Mutating a minibinder against a Planctomycetaceae folate-binding domain protein

The target was the aminomethyltransferase folate-binding domain-containing protein from a Planctomycetaceae bacterium.

Target sequence: MSLPITRTSPILPPASPGASRDVAGASLALWFDDAEQERRAAQRLALCDLSSLPRVGYKGNAATNWLREQQVPIPAETFESKRLRDGGIVLKVASDEYFLEAGPTGLDLPPQVANFPPECFPIVREDSSIVLCGVRSKDVLQQVCGYDFSTAALDRVVYTRLAGVDAAVFPASGFPQPLVKIWSDRSYAVSLWNSLVEICAEFEGPIIGAQALFTDLA

Starting binder sequence: DYDYREDEYRSDYGEVTVREYLNYRPPNFSRYLYEFRDRDGNVVLYETSRPLEEIIRELGLRR

Structure prediction before any mutation:
Amino acid sequence: MSLPITRTSPILPPASPGASRDVAGASLALWFDDAEQERRAAQRLALCDLSSLPRVGYKGNAATNWLREQQVPIPAETFESKRLRDGGIVLKVASDEYFLEAGPTGLDLPPQVANFPPECFPIVREDSSIVLCGVRSKDVLQQVCGYDFSTAALDRVVYTRLAGVDAAVFPASGFPQPLVKIWSDRSYAVSLWNSLVEICAEFEGPIIGAQALFTDLA
Amino acid sequence: DYDYREDEYRSDYGEVTVREYLNYRPPNFSRYLYEFRDRDGNVVLYETSRPLEEIIRELGLRR
């Protein structure tokens, strides 16, 4: 028997989505009001909940070698990242620990296996995952965080506090607009989300679906 | 190499040994480390700030 693992977003959507898709057994909203308007909003300022994407961790002395055997590219240094085949991300979060999030297809994580080698342990990752994007996103971050993201390196994770919540913050390359991925513990996800929604609304930044961020989802 | 406390629970699929590691200190944030081992020896870890009792309830584990 395997342990049941539930992965659902702790964040309530603002409305029923106009379109959605299944990603590894969880629903991902593609757009809410109008896909093209949301794509334009993503360039200026928007929030997107990606918590339904699959996530997993690996820890232990054998974790790096096991991940290499699964064809996962390995970051050289702690806090660095590499991209997975379908837009996913692998982070090195400690010398023997990795955090992975699938891309929008949900298919680029290592396979689930019945047995791991000794000293390679899978970790359940139940983090919330959200995106803050657009040219105004730094204005929003400036209100909630003391870390200066205006000069932050792309594709390197920063552990800090946003609106009083511990968060992993990841300025991502590969998008036409500034885009920051944010992970936080599930226990604080609603509080963080609500704070960001309130601030984004002051700058007329809406909540958007995932299709605005990933052109392949249509 | 942390001290730990553990207990046995039952699931719909058999016995599950649950271990809570004491004084675990991850490098980035304070989080708890829990270990779930099924009767076949399969191990899954949780690294989280949630209390163990909440996870046990969500997984449907019983004494």

All structures and effects on binding here are a model's predictions, presumably reasonable but never measured.

1. Y13V+F36V changed the binder's loop residue Tyr13, which had no steady target contact, and Phe36 in strand 3, which rested on target Leu3. Against the starting design, predicted binding was far weaker. The mutant could not be placed reliably, perhaps because valine was too short to cover Leu3.

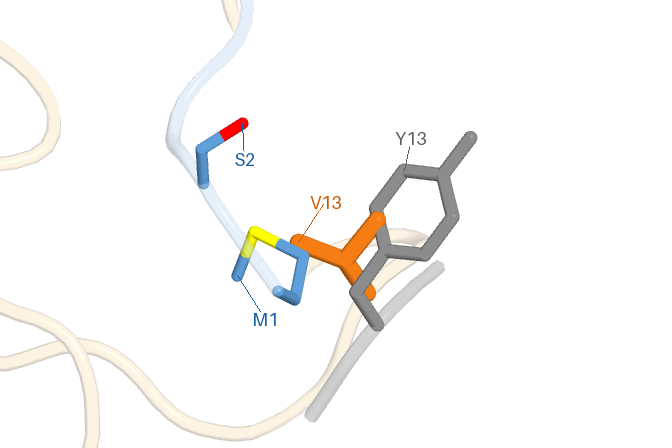
Y13V overlaid on the earlier pose near target Met1 and Ser2, with the old side chain gray, the new one orange and target residues blue. Here and below, any dashes link polar atoms that lie close in one sampled model; some don't hold up in repeat predictions, and the text doesn't count them.

2. T48R+R50F replaced the binder's Thr48 in strand 4 and Arg50 in the following loop, which held target Glu126 by a hydrogen bond and a salt bridge, respectively. This mutant was predicted to associate less readily than the running best. Arg48 paired with target Asp185 and Phe50 lay against target Ser187 and Tyr188, apparently a poor trade for the original contacts.

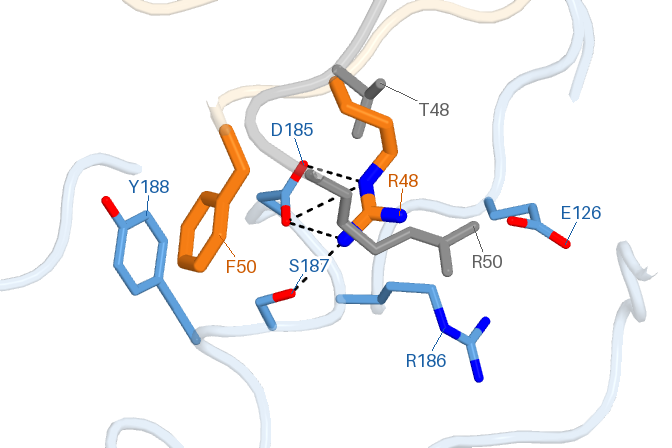
T48R+R50F with target Glu126, Asp185, Ser187 and Tyr188.

3. R31K+F36L altered binder strand 3, where Arg31 formed a salt bridge with target Asp185 and Phe36 touched target Leu3. Modelled binding was looser. Lys31 lost the bridge while staying near the positive target Arg125, and Leu36 moved to target Met1. Keeping a repulsion while losing an attraction probably contributed.

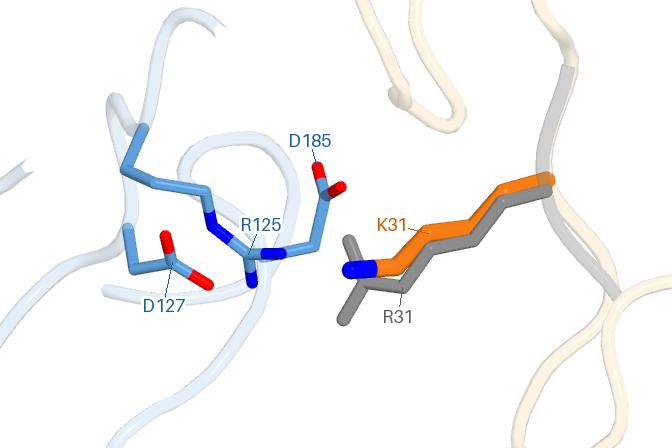
R31K with target Arg125, Asp127 and Asp185.

4. V16I+V44L enlarged two binder valines: Val16 in strand 2 grazed target Leu3, and Val44 in strand 4 grazed target Leu3, Pro122 and Val124. The expected result was improved binding, and this became the running best. Ile16 settled against Leu3, Leu44 against Pro122 and Val124, and binder Tyr46 gained a hydrogen bond to target Glu126. The extra carbons plausibly filled hydrophobic gaps.

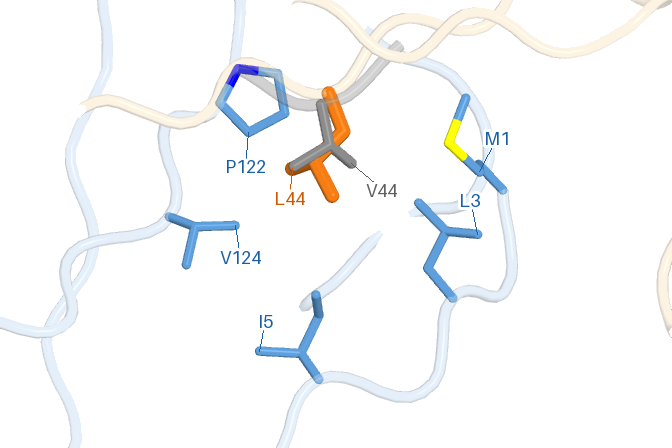
V44L with target Leu3, Pro122 and Val124.

5. E47P+L61T replaced binder Glu47, in strand 4 near the like-charged target Glu97, and loop residue Leu61, which brushed target Leu3. With both in place, the binder was predicted to fall far short of the running best. No dependable pose emerged. Proline lacks a backbone NH and may have distorted the strand that paired with the target.

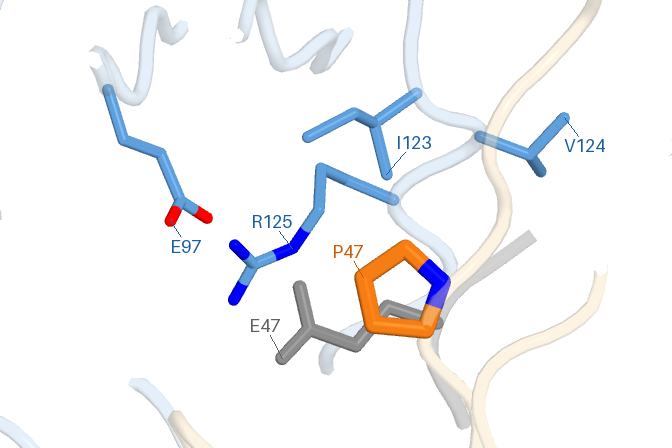
E47P overlaid on the earlier pose near target Glu97, Ile123, Val124 and Arg125.

6. T48S+R50K made conservative swaps at binder Thr48 and Arg50, both partners of target Glu126. According to the prediction, it bound worse than the running best. Ser48 kept the hydrogen bond and Lys50 the salt bridge, so the contacts did not explain the loss.

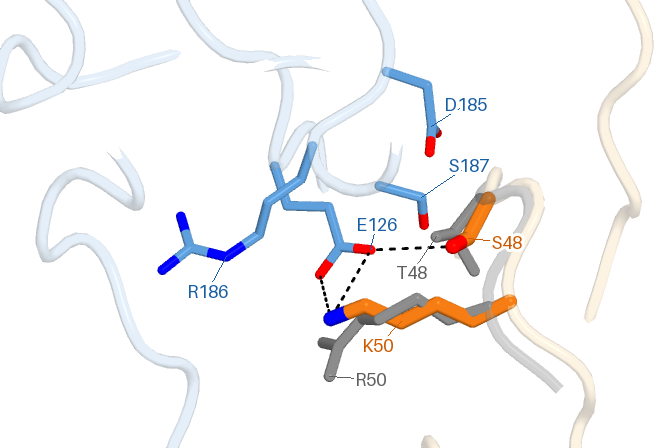
T48S+R50K with target Glu126, Asp185 and Arg186.

7. Y13E+Y46F changed binder Tyr13, by now against target Ser2, and Tyr46 in strand 4, which touched target Val124 and hydrogen-bonded to target Glu126. Computed binding was stronger, and both mutations were carried forward. Glu13 had no steady contact and Phe46 kept only Val124, but the pose shifted, bringing binder Tyr24, Pro26 and Pro27 onto target Asp166, Tyr159 and Val93 as binder Asn28 let go. That reseating may explain the gain, though neither mutation could be credited alone.

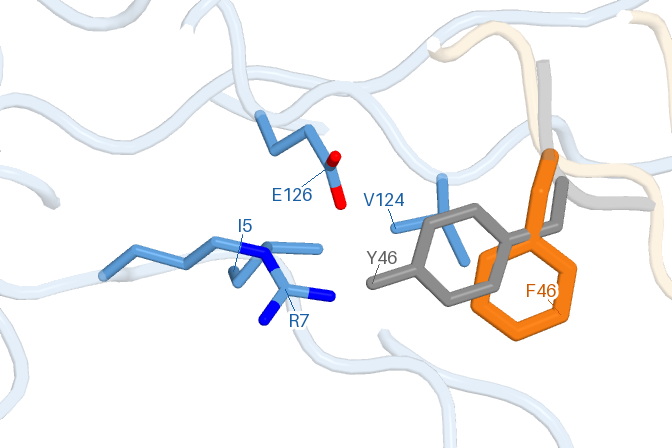
Y46F with target Val124 and Glu126.

8. F46L+R50V replaced binder Phe46, on target Val124, and Arg50, salt-bridged to target Glu126. The mutant was predicted to associate far less readily. Leu46 still touched Val124, but Val50 offered only a backbone hydrogen bond to target Ser187, and binder strand 4 lost contacts with target Phe121 and Pro122. The missing charge and altered strand packing probably both mattered.

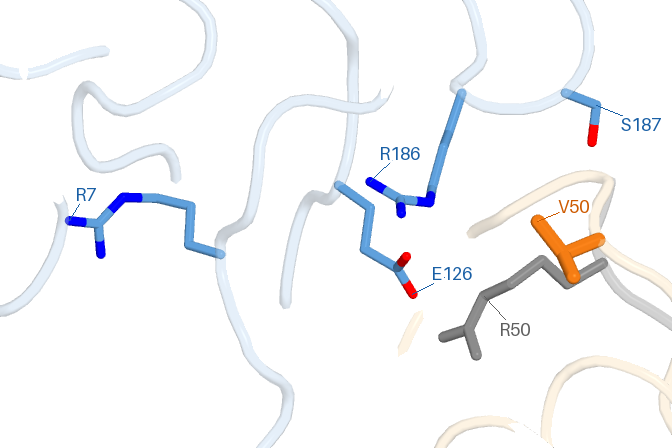
R50V with target Arg7, Glu126, Arg186 and Ser187.

9. F29T+F46K changed the binder's loop residue Phe29, nestled among target residues including Asp127, Tyr159, Ala167 and Trp183, and Phe46, on target Val124. Binding was modelled as looser. Lys46 gained a salt bridge to target Glu126, but Thr29 reached only target Tyr159, Asp166 and Ala167, suggesting that the pocket was left underfilled.

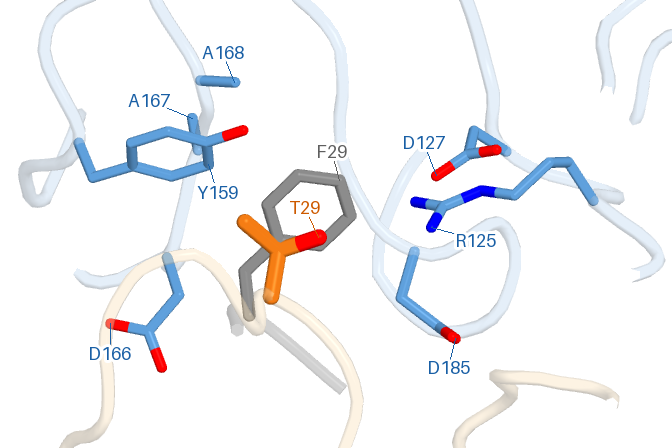
F29T with target Asp127, Tyr159, Asp166 and Ala167.

10. Y24A+E58D shortened the binder's loop residue Tyr24, against target Asp166, and Glu58 in the helix, salt-bridged to target Arg7. The expected result was reduced binding. Ala24 still met Asp166, whereas Asp58 merely grazed target Pro4, presumably being too short to reach Arg7.

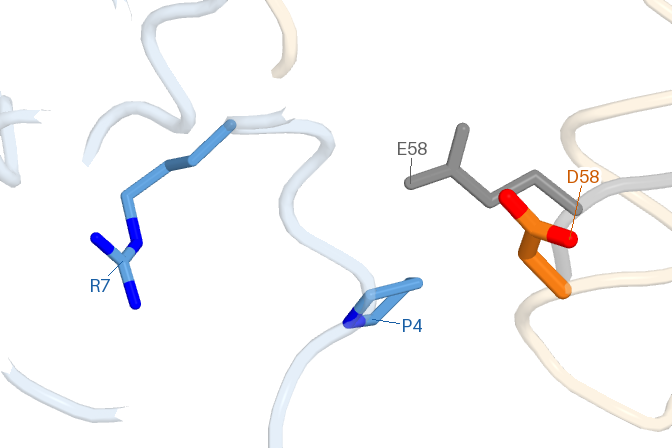
E58D with target Pro4 and Arg7.

11. L45F+E58V changed binder Leu45 in strand 4, which lay against target Lys59, Phe121 and Ile123, and Glu58, the partner of target Arg7. In the model, this mutant underperformed the running best. Phe45 kept the same neighbors and backbone hydrogen bonds, while Val58 touched target Pro4. The added bulk apparently did not repay the lost salt bridge.

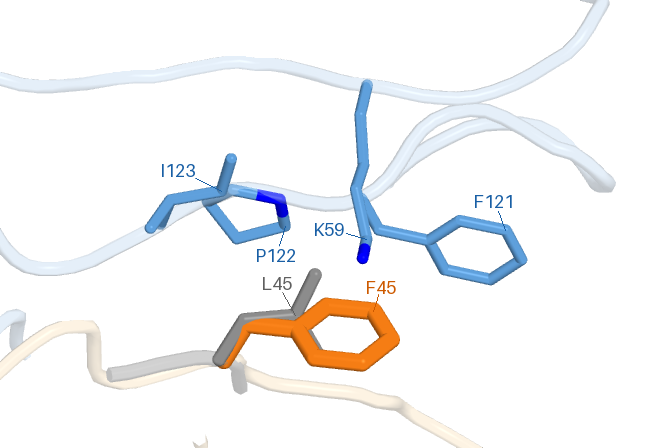
L45F with target Lys59, Phe121, Pro122 and Ile123.

12. F29H+F46Y changed binder Phe29, in the pocket containing target Asp127, and restored the hydroxyl on binder Phe46, beside target Val124. The prediction had it binding far better, making it the running best. His29 hydrogen-bonded to Asp127 while retaining much of the packing, Tyr46 bonded to target Glu126 again, and binder Tyr24 gained a hydrogen bond to target Lys59. Rings that both pack and donate hydrogen bonds likely suited these acidic sites, though their contributions were not separated.

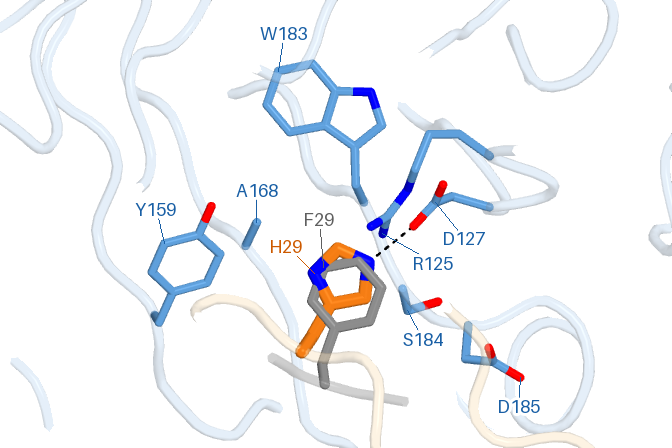
F29H with target Asp127, Tyr159, Trp183 and Ser184.

13. E13S+R50K changed binder Glu13, in faint contact with target Ser2, and Arg50, which bridged to target Glu126 and leaned on target Arg186. Against the running best, predicted binding was far weaker. With no reliable pose the cause was unclear, but together with mutant 6 this hinted that lysine could not stand in for this arginine.

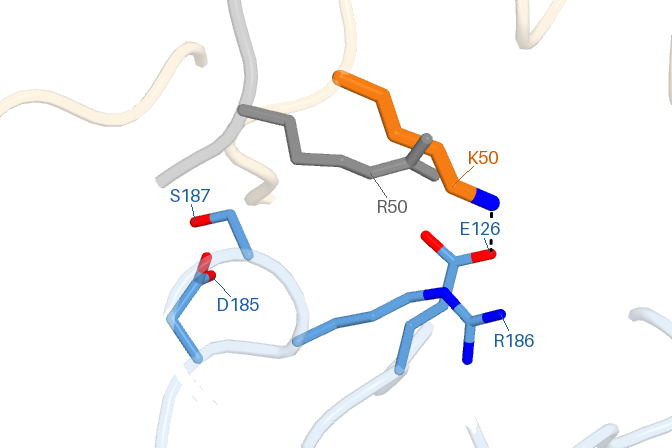
R50K with target Glu126, Asp185, Arg186 and Ser187.

14. Y46R+R50A replaced binder Tyr46 and Arg50, both engaged with target Glu126. The mutant was computed to associate far less readily. Arg46 stayed on target Val124 and formed its own bridge to Glu126, while Ala50 scarcely reached target Ser187. Supplying the positive charge from another position was apparently not enough.

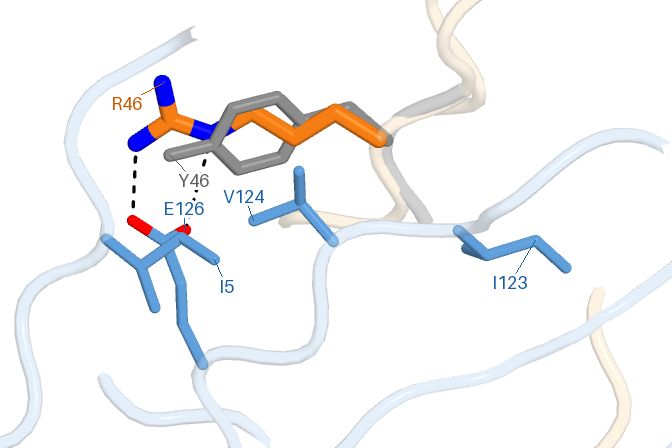
Y46R with target Ile123, Val124 and Glu126.

15. E47L+L61M changed binder Glu47, which now touched target Ile123 and bridged to target Arg125, and Leu61, at the fringe of target Leu3. Predicted binding was looser. Leu47 lay against Arg125 and made a backbone hydrogen bond with target Val124, while Met61 stayed peripheral. Losing the bridge may have outweighed relieving the repulsion from target Glu97.

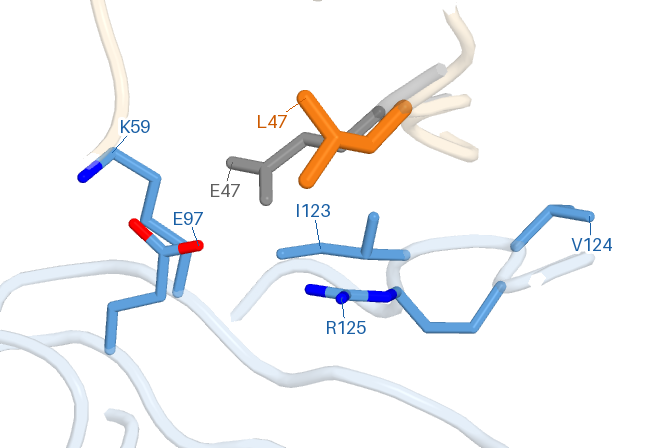
E47L with target Glu97, Ile123, Val124 and Arg125.

16. T48V+E58R replaced binder Thr48, hydrogen-bonded to target Glu126 and Asp185, and Glu58, near that same glutamate. The expected result was a large loss of binding. The model found no convincing placement. Valine matches threonine's shape but lacks its hydroxyl, a plausible cause, although the charge reversal could also have hurt.

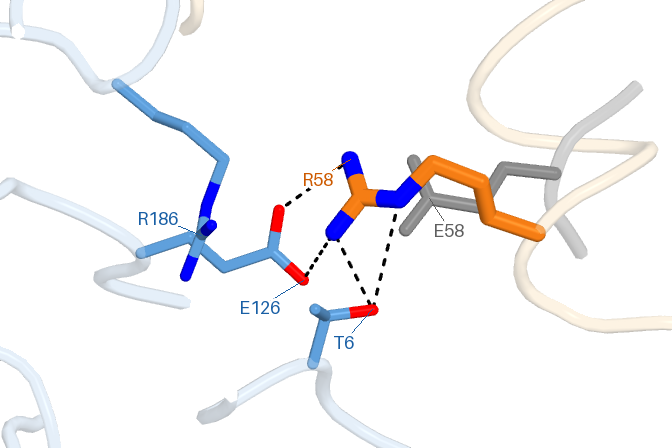
E58R with target Thr6, Glu126 and Arg186.

17. F36L+E47K changed binder Phe36, against target Met1 and Leu3, and Glu47, paired with target Arg125. With these in place, the binder was predicted to underperform the running best by a wide margin. No trustworthy pose resulted. Lysine may have repelled Arg125, and leucine may have covered the target's N-terminus less well.

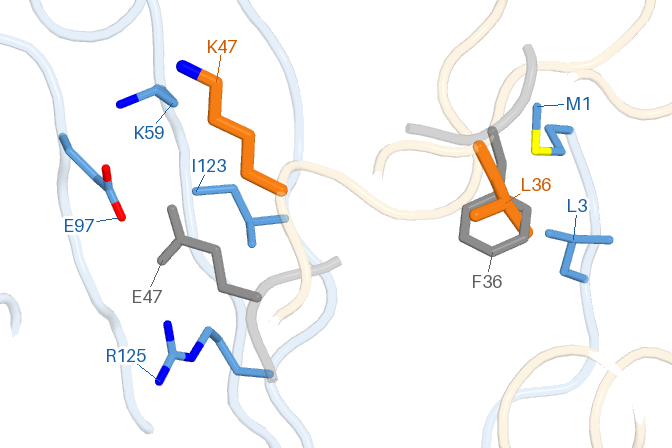
F36L+E47K overlaid on the earlier pose near target Met1, Leu3, Glu97 and Arg125.

The best design overall was mutant 12, which carried Y13E+V16I+F29H+V44L relative to the start. It had a confidently modelled interface and was predicted to bind far better than the starting design.

Final binder sequence: DYDYREDEYRSDEGEITVREYLNYRPPNHSRYLYEFRDRDGNVLLYETSRPLEEIIRELGLRR

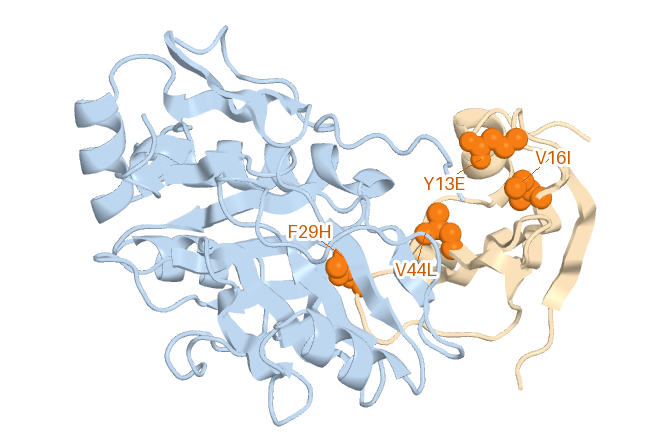
The final complex, with the target pale blue, the binder pale orange and side chains that differ from the start as orange spheres.

The predictions favored a binder that laid strand 4 along the target, with the backbone of binder Leu45 paired to target Pro122 and Val124. Binder Val43, Leu44 and Leu45 supplied hydrophobic packing on target Phe121 through Val124, while binder Phe36 and Leu59 covered the target's N-terminal residues. Slightly larger aliphatic side chains at binder positions 16 and 44 helped as a pair.

Further along, the preference turned polar: binder Tyr46, Thr48 and Arg50 surrounded target Glu126, and binder Glu47 paired with target Arg125. At binder position 29, the predictions favored a ring that filled the pocket, with the best result coming from histidine bonded to target Asp127, alongside binder Tyr46.

The changes to avoid were replacing binder Arg50 or Thr48, even conservatively, removing the acid at 47, putting proline in the pairing strand, and shrinking the rings at 29 and 36 to nonaromatic side chains. Every mutant that replaced binder Glu58 also lost ground. Because mutations always came in pairs, these preferences for single positions remain inferences.